Client: The target is an NTF2 fold immunity protein from Epilithonimonas: MNNETFSEQGSNYPPKPINEAKNAVDIAEDILFNTYGEKNIKRQRPYNLVFQDSYWIINGTKKKAEIGGVFLIILNSKNGKIIKITHGE

The starting nanobody, numbered sequentially rather than by an antibody scheme, is: EVQLVESGGGVVQPGGSLRLSCAASGSITSNNAMAWYRQAPGKQRELVALISSLGYPYSADSVKGRFTISRVNAKDTVYLQMNSLRPEDTALYYCYMRERYGDDSSNYWGQGTLVTVSS

Predicted structure:
């Protein structure tokens, strides 16, 4: 049995739906750390997290006196696709 | 500790294809994400593609539709399938792993494999 057939994008099996908040955050951080820098993203904790209409909507936060923007990421919970990813200034 | 070994780099003509492989070895936890980065001469290292700890693949906009990251279940090996290669894809390609445990993580880098796209 050859699990090494490489016609598929990223997996021989479909990923599980993102049914839990902690999994949504882990996936978001995997993407955000590598896109915007781990230290930058960690300082925006705690995140705002909303599950709506099968989407995970995750925002960074900052204290009012801090300069710079925050991230927004929206993931489709059924397949993990990024619907939107942005970072303010 | 984790070691990452890349292979599959080489010289290819524009429009061609290559597949990069990265094998991870050592004491590897299941909560890890793997990625490919690249660095062209005189440029900063940039993320090319990432596969999350839960198996969701993502590609950077500059390579979307052309490069695909994949990981075989139960193995800590990732692949980067590179199609429709262009001269601007010429770079040293690095395998990367982030292991998570609680709020902390460990980062590992491979040695890099060179991809040259030239006519």
């Amino acid at each position: 049995m050859n699990n090494e057939t490489f016609s598929e994008q990223g997996s021989n099996y479909p990923p599980k739906p993102i049914n839990e908040a902690k999994n949504a955050v882990d996936i978001a951080e995997d993407i955000l750390f590598n896109t915007y820098g781990e230290k930058n993203i960690k300082r925006q904790r705690p995140y705002n997290l909303v599950f709506q209409d099968s989407y995970w909507i995750i925002n960074g936060t900052k204290k009012k006196a801090e300069i710079g923007g925050v991230f927004l990421i929206i993931l489709n919970s059924k397949n993990g696709k990024i619907i939107k990813i942005t970072h303010g200034e | 500790e984790v070691q990452l070994v890349e292979s599959g780099g080489g010289v290819v003509q524009p429009g061609g294809s290559l597949r990069l492989s990265c094998a991870a070895s050592g004491s590897i936890t299941s909560n890890n994400a793997m990625a490919w980065y690249r660095q062209a001469p005189g440029k900063q290292r940039e993320l090319v593609a990432l596969i999350s700890s839960l198996g969701y693949p993502y590609s950077a906009d500059s390579v979307k539709g052309r490069f695909t990251i994949s990981r075989v279940n139960a193995k800590d090996t990732v692949y980067l399938q590179m199609n429709s290669l262009r001269p601007e894809d010429t770079a040293l390609y690095y395998c990367y792993m982030r292991e998570r445990y609680g709020d902390d993580s460990s980062n590992y880098w491979g040695q890099g494999t060179l991809v040259t796209v030239s006519s």

Consultant: All structures and binding outcomes here are computational predictions, and none has been measured.

Client: In the binder's CDR1, Ala33 rests against target Asp30. Is binding diminished in the A33M variant?

Consultant: No, predicted binding is enhanced, and this becomes the working design. Met33 still meets Asp30, while binder Arg100 gains a hydrogen bond to the backbone of target Asp26 and binder Leu50 eases off Asp30. The longer, flexible side chain may fill the space better.

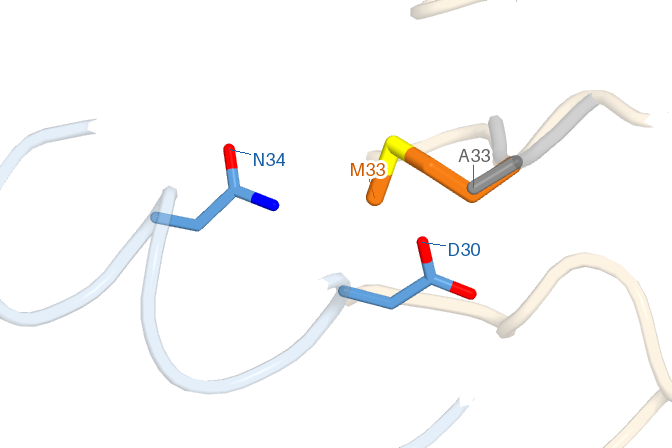
A33M beside target Asp30 and Asn34, with the old side chain gray, the new one orange and target residues blue. These views use one predicted model apiece and draw its polar contacts as dashes; the discussion ignores those that don't recur across predictions.

Client: Binder Ser53, in CDR2, hydrogen-bonds to target Asp30 through backbone and side chain. How does S53D alter the interaction?

Consultant: The modelled interaction is diminished, so serine stays. Asp53 only grazes Asp30, and the binder also loses Ser52's contact with that residue and Asn73's with target Tyr13. An acidic side chain is probably repelled by this acidic patch.

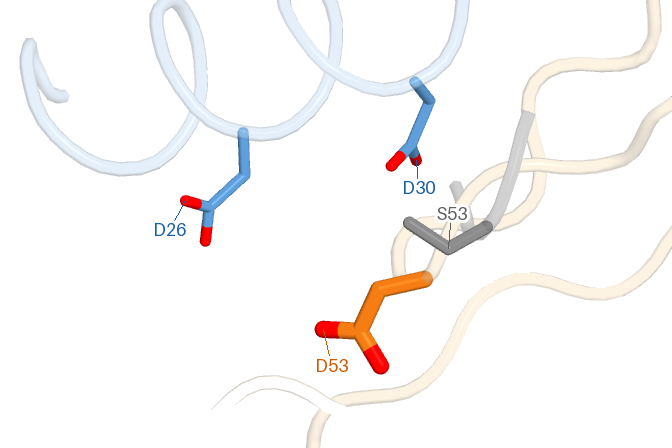
S53D with target Asp26 and Asp30.

Client: CDR2's Tyr56 touches target Pro15, Ile18, Ile27, Asn79 and Gly80, and hydrogen-bonds to the Lys16 backbone. Which binds more strongly, Y56A or the working design?

Consultant: The variant is predicted stronger and is carried forward. Ala56 keeps only Pro15, but the binder shifts: its Leu54 forms a backbone-to-backbone hydrogen bond with target Lys16, and its Asn31 bonds to target Asp26. Binder Ser52 and Ser53 let go of Asp30. The new seating may outweigh the lost contacts.

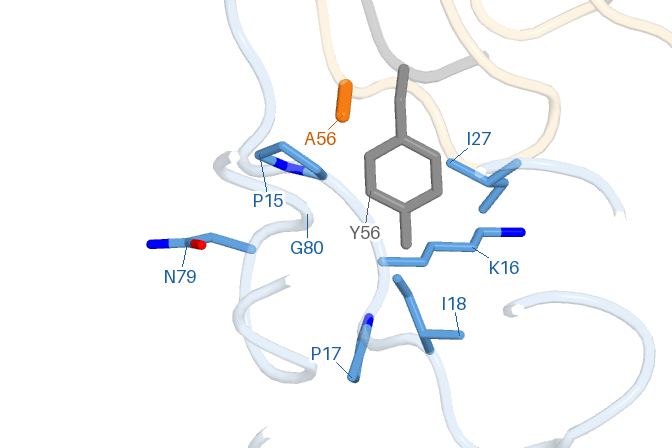
Y56A with target Pro15, Lys16, Ile18, Ile27, Asn79 and Gly80.

Client: In CDR3, Arg98 forms a salt bridge with target Asp30 and lies against Phe33. Does R98G reduce affinity?

Consultant: Yes, predicted affinity falls sharply, and no reliable binding arrangement emerges. Glycine offers neither charge nor side-chain packing, and may also loosen the loop.

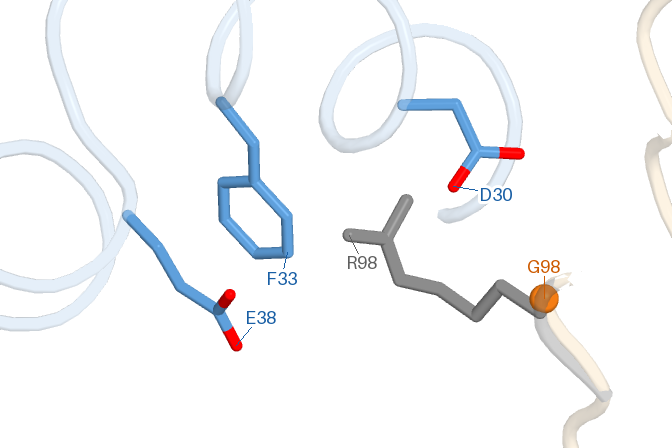
R98G laid onto the earlier design's pose, with target Asp30, Phe33 and Glu38.

Client: Binder Arg100 makes salt bridges to target Asp26, Glu29 and Asp30 and bonds to the Asp26 backbone, though it sits near the target's like-charged Arg45. Is binding diminished with R100N?

Consultant: Yes, greatly, in the model. Asn100 merely touches Asp26, the binder shifts, and its Leu54 leaves target Asn23. A short, neutral amide apparently cannot replace a long cation in that acidic cluster.

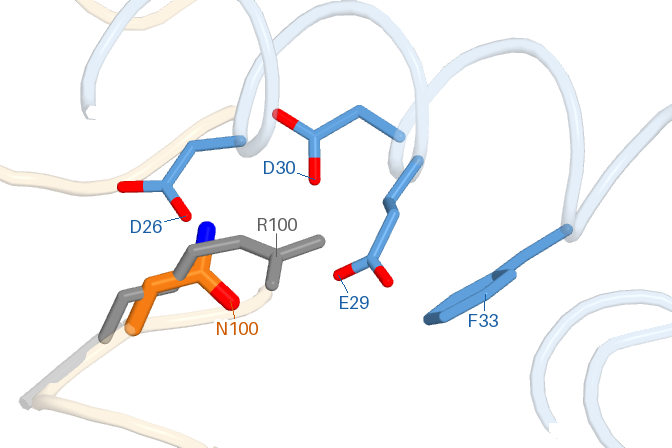
R100N with target Asp26, Glu29, Asp30 and Phe33.

Client: CDR2's Leu54 has its backbone bond to target Lys16 and nestles against Ile18, Asn23 and Ile27, while binder Ala56 touches Pro15. What do L54R and A56S do together?

Consultant: The predicted interaction is much diminished. Arg54 keeps Lys16 and Ile27 and bonds to the target's Pro17 backbone, but loses Ile18 and Asn23. Ser56 bonds to the backbone of target Gly80, while binder Tyr58 loses its own bond there as the pose moves. Charge may suit this greasy spot poorly, though the substitutions' effects cannot be separated.

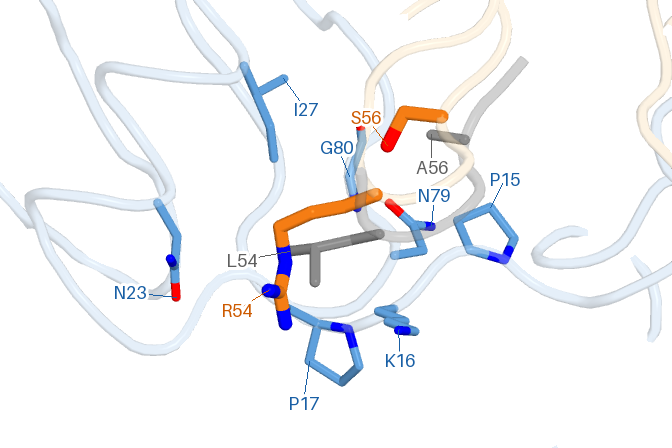
L54R and A56S with target Pro15, Lys16, Pro17, Asn23, Ile27 and Gly80.

Client: Binder Ser52 sits against target Ile27. How does S52G rank against the working design?

Consultant: The working design is predicted far stronger, and the variant finds no dependable pose. That small contact hardly explains so large a drop; serine may help hold CDR2 in shape.

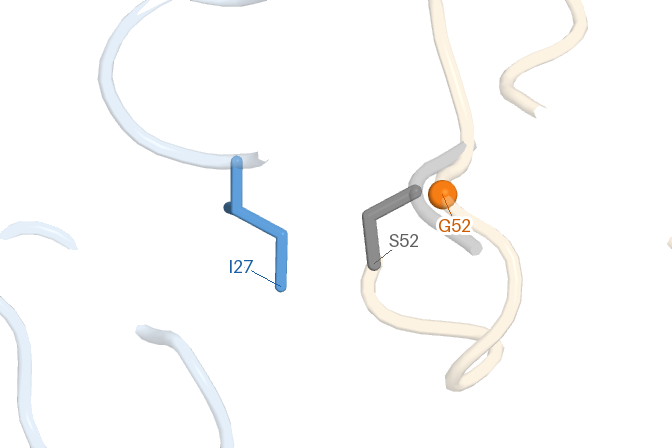
S52G laid onto the earlier design's pose, with target Ile27.

Client: CDR2's Tyr58 lies against target Ile31, Gly80 and Ile82, and hydrogen-bonds to the Gly80 backbone. Does Y58W reduce affinity?

Consultant: Yes, computed affinity drops steeply. Trp58 retains only Ile82, and binder Leu50 and Ala56 pick up Ile31 and Gly80 without making up the loss. Tyrosine's ring shape and hydroxyl both seem suited to this site.

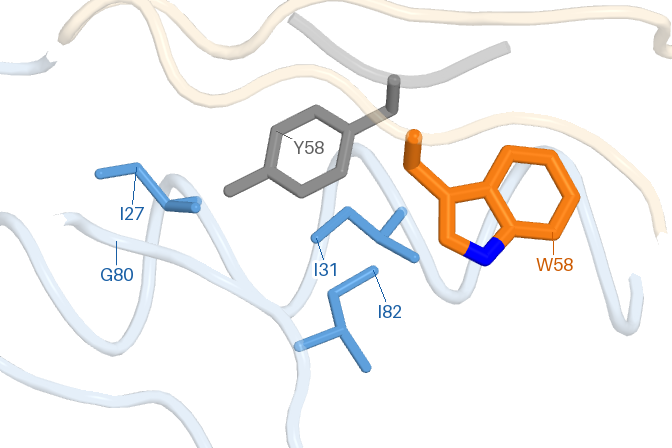
Y58W with target Ile27, Ile31, Gly80 and Ile82.

Client: Back to binder Leu54, among target Lys16, Ile18, Asn23 and Ile27. Is binding diminished with L54F?

Consultant: Yes, it is predicted to weaken. Phe54 keeps those contacts and adds target Pro17, but binder Arg100 loses its bond to the Asp26 backbone, and binder Arg98 nears the target's positive Lys42. The ring may fit at a cost to CDR3's placement.

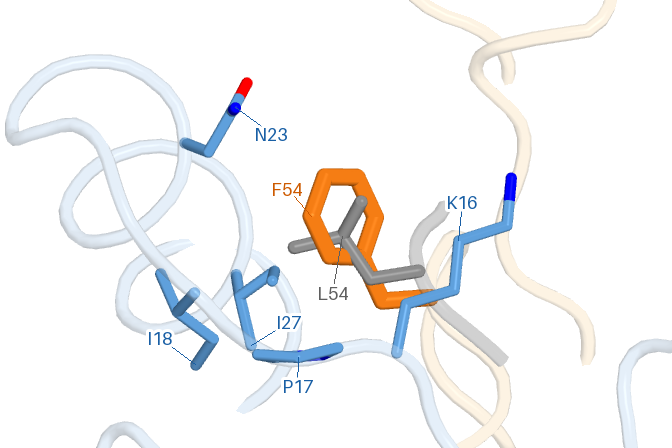
L54F with target Lys16, Pro17, Ile18, Asn23 and Ile27.

Client: And how does L54W, replacing that same leucine, alter the interaction?

Consultant: The modelled interaction is greatly diminished. Trp54 keeps leucine's neighbours and bonds to the target's Lys16 and Pro17 backbones, but the backbone-to-backbone bond is gone. The binder shifts, and although its Ser53 regains target Asp30, its Arg98 loses the salt bridge there. Leucine's compact shape seems to seat the binder better.

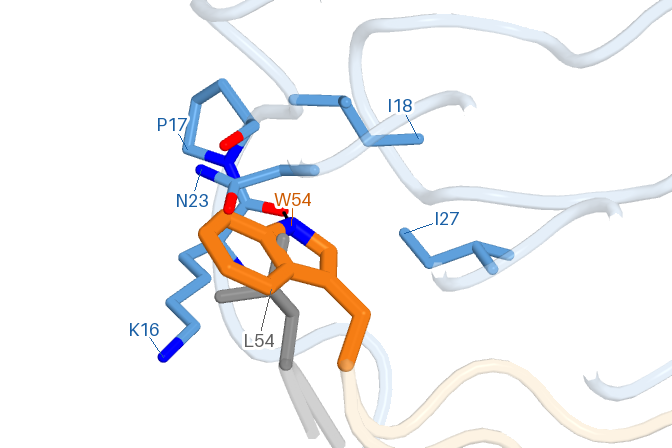
L54W with target Lys16, Pro17, Ile18, Asn23 and Ile27.

Client: Binder Arg98 pairs with target Asp30 and leans on Phe33. Which binds more strongly, R98K or the working design?

Consultant: The working design, by prediction. Lys98 preserves the salt bridge but loses Phe33, and binder Asn31 loses its bond to target Asp26. Charge seems only part of the job, with arginine's broad, flat tip also supplying packing.

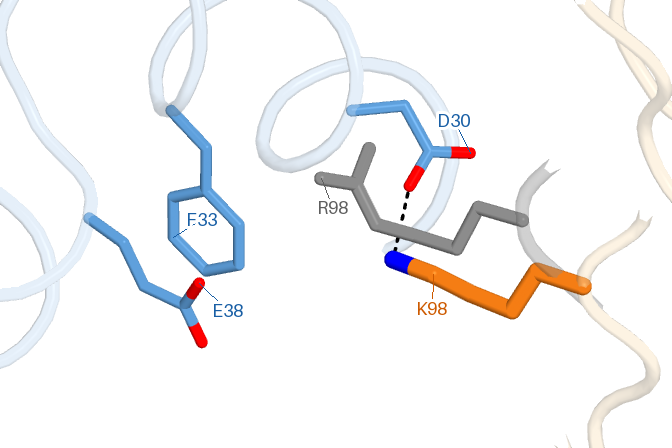
R98K with target Asp30, Phe33 and Glu38.

Client: Does Y58G, removing the binder tyrosine that meets target Ile31, Gly80 and Ile82, reduce affinity?

Consultant: Yes, by a large predicted margin. The pose shifts, and Gly58 only brushes target Phe6. Losing both ring and hydroxyl probably removes an anchor.

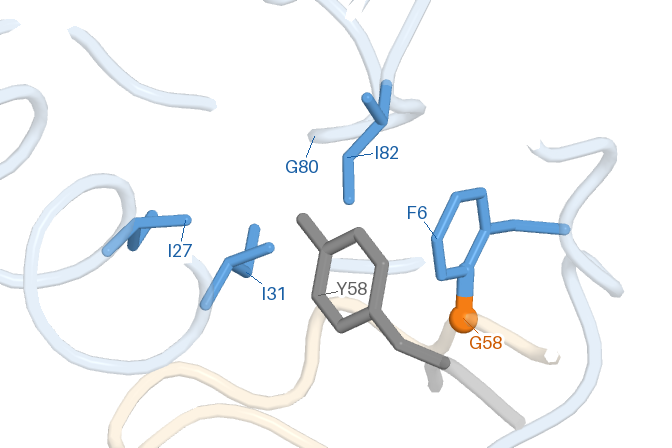
Y58G with target Phe6, Ile27, Ile31, Gly80 and Ile82.

Client: Binder Ala56 touches only target Pro15. Is binding diminished with A56T?

Consultant: Yes, the prediction is weaker. Thr56 gives up Pro15 to touch target Gly80 and bond to the Asn79 backbone. Contact with Pro15 may be worth more than that polar bond.

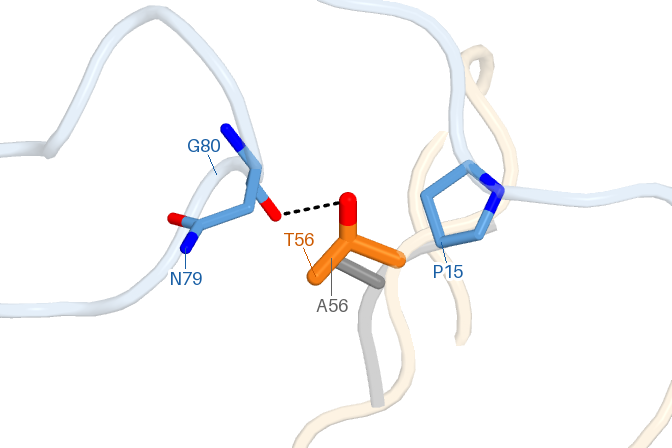
A56T with target Pro15, Asn79 and Gly80.

Client: Binder Ser52 meets target Ile27, and binder Tyr58 meets Ile31, Gly80 and Ile82. What do S52H and Y58N do together?

Consultant: Predicted binding is greatly diminished, with no trustworthy complex. Histidine may crowd Ile27, and asparagine lacks tyrosine's reach and ring, but the loss cannot be assigned to either.

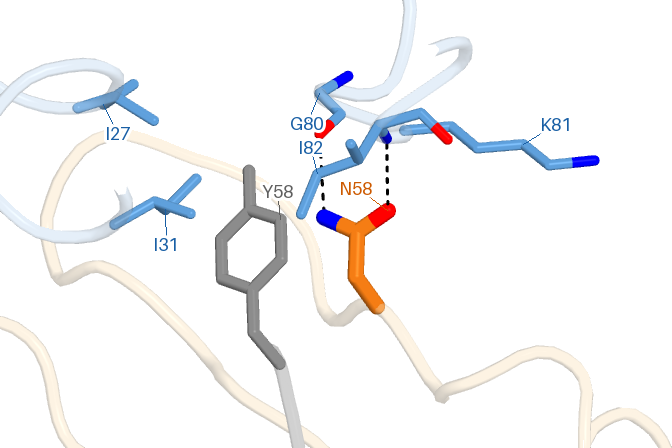
Y58N with target Ile27, Ile31, Gly80 and Ile82.

Client: Binder Met33 rests on target Asp30. How does M33H rank against the working design?

Consultant: The working design is expected to bind far more strongly, and the variant has no convincing placement. A rigid, polar ring may not fit where alanine and flexible methionine do.

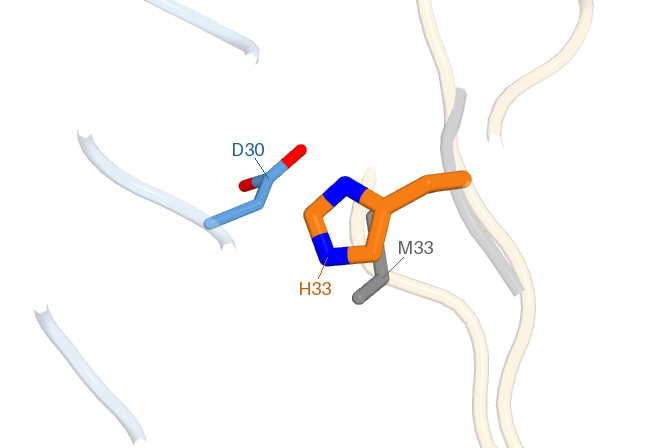
M33H laid onto the earlier design's pose, with target Asp30.

Client: CDR2's Leu50 only skims target Asp30 and Asn34. Does L50F reduce affinity?

Consultant: No, predicted affinity is about the same, and leucine stays. Phe50 sits against target Asp30 and Ile31, so there seems to be room for a ring but little reward.

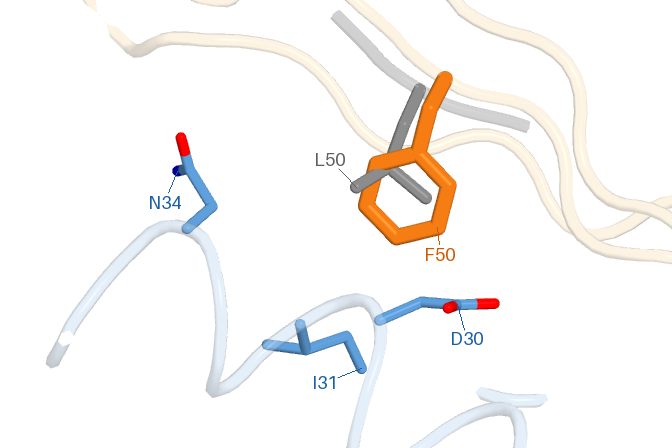
L50F with target Asp30, Ile31 and Asn34.

Client: Binder Ser53 now only grazes target Ile27, and binder Ala56 touches Pro15. Is binding diminished with S53K and A56W together?

Consultant: No, predicted binding is enhanced, and both join the working design. Lys53 forms a salt bridge with target Asp26 and a hydrogen bond with Asn23. Trp56 spreads over target Pro15, Lys16, Ile18, Lys78, Asn79 and Gly80 and bonds to the Lys16 backbone. Binder Tyr58 gains target Ile27, while binder Asn31 loses Asp26. Complementary charge and broad packing could both help, though neither is tested alone.

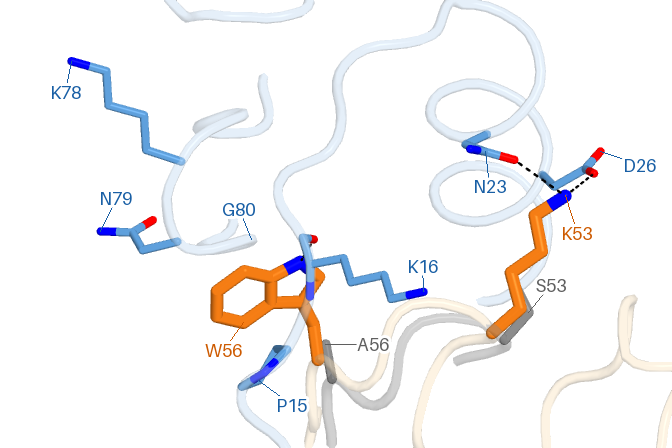
S53K and A56W with target Pro15, Lys16, Asn23, Asp26, Lys78, Asn79 and Gly80.

Client: Binder Lys53 engages target Asn23 and Asp26, and binder Gly55 lightly touches Pro15. How do K53Y and G55I together alter the interaction?

Consultant: It is greatly diminished in the prediction, with no credible docking. Tyrosine gives up the charge, and branched isoleucine may distort the CDR2 turn. Either or both could be responsible.

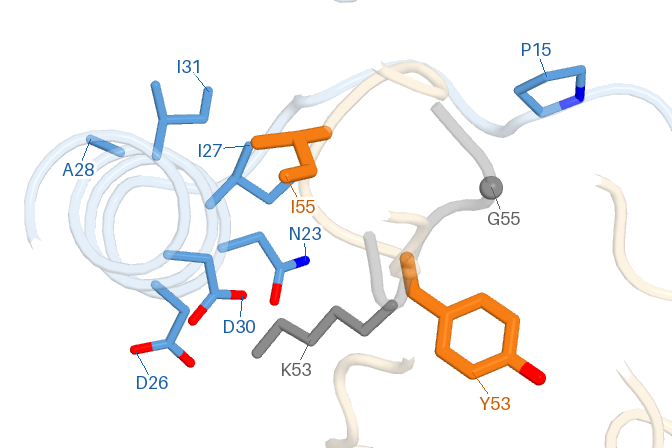
K53Y and G55I laid onto the earlier design's pose, with target Pro15, Asn23, Asp26 and Ile27.

Client: Which design is best overall?

Consultant: The one carrying A33M, S53K and Y56W, the last reached by way of alanine. It has a confidently modelled interface and is predicted to bind far better than the start: EVQLVESGGGVVQPGGSLRLSCAASGSITSNNMMAWYRQAPGKQRELVALISKLGWPYSADSVKGRFTISRVNAKDTVYLQMNSLRPEDTALYYCYMRERYGDDSSNYWGQGTLVTVSS

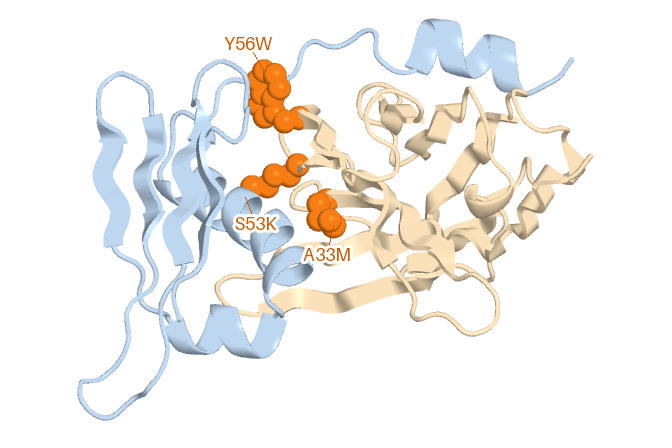
The final complex, with the target pale blue, the binder pale orange and side chains that differ from the start as orange spheres.

Client: What does this target want from a binder?

Consultant: The predictions favor long, positive side chains facing its acidic helix. Binder Arg100 engages target Asp26, Glu29 and Asp30, while Arg98 engages Asp30, Glu38 and Phe33, and even lysine falls short at 98.

Next to that, they favor well-fitted packing with hydrogen bonds to the target's loop backbones. Binder Leu54 sits by target Lys16, Ile18 and Ile27, and binder Tyr58 by Ile31, Gly80 and Ile82. Binder Trp56, covering target Pro15 and the Lys78 to Gly80 loop, is favored together with Lys53, which reaches target Asp26. Methionine suits binder position 33, serine is best kept at 52, and 50 accepts leucine or phenylalanine.

They disfavor acid at 53, lost charge at 98 or 100, aromatic rings at 54, histidine at 33, threonine at 56, and glycine or tryptophan at 58. Extra contacts seem to help only when these anchors stay seated.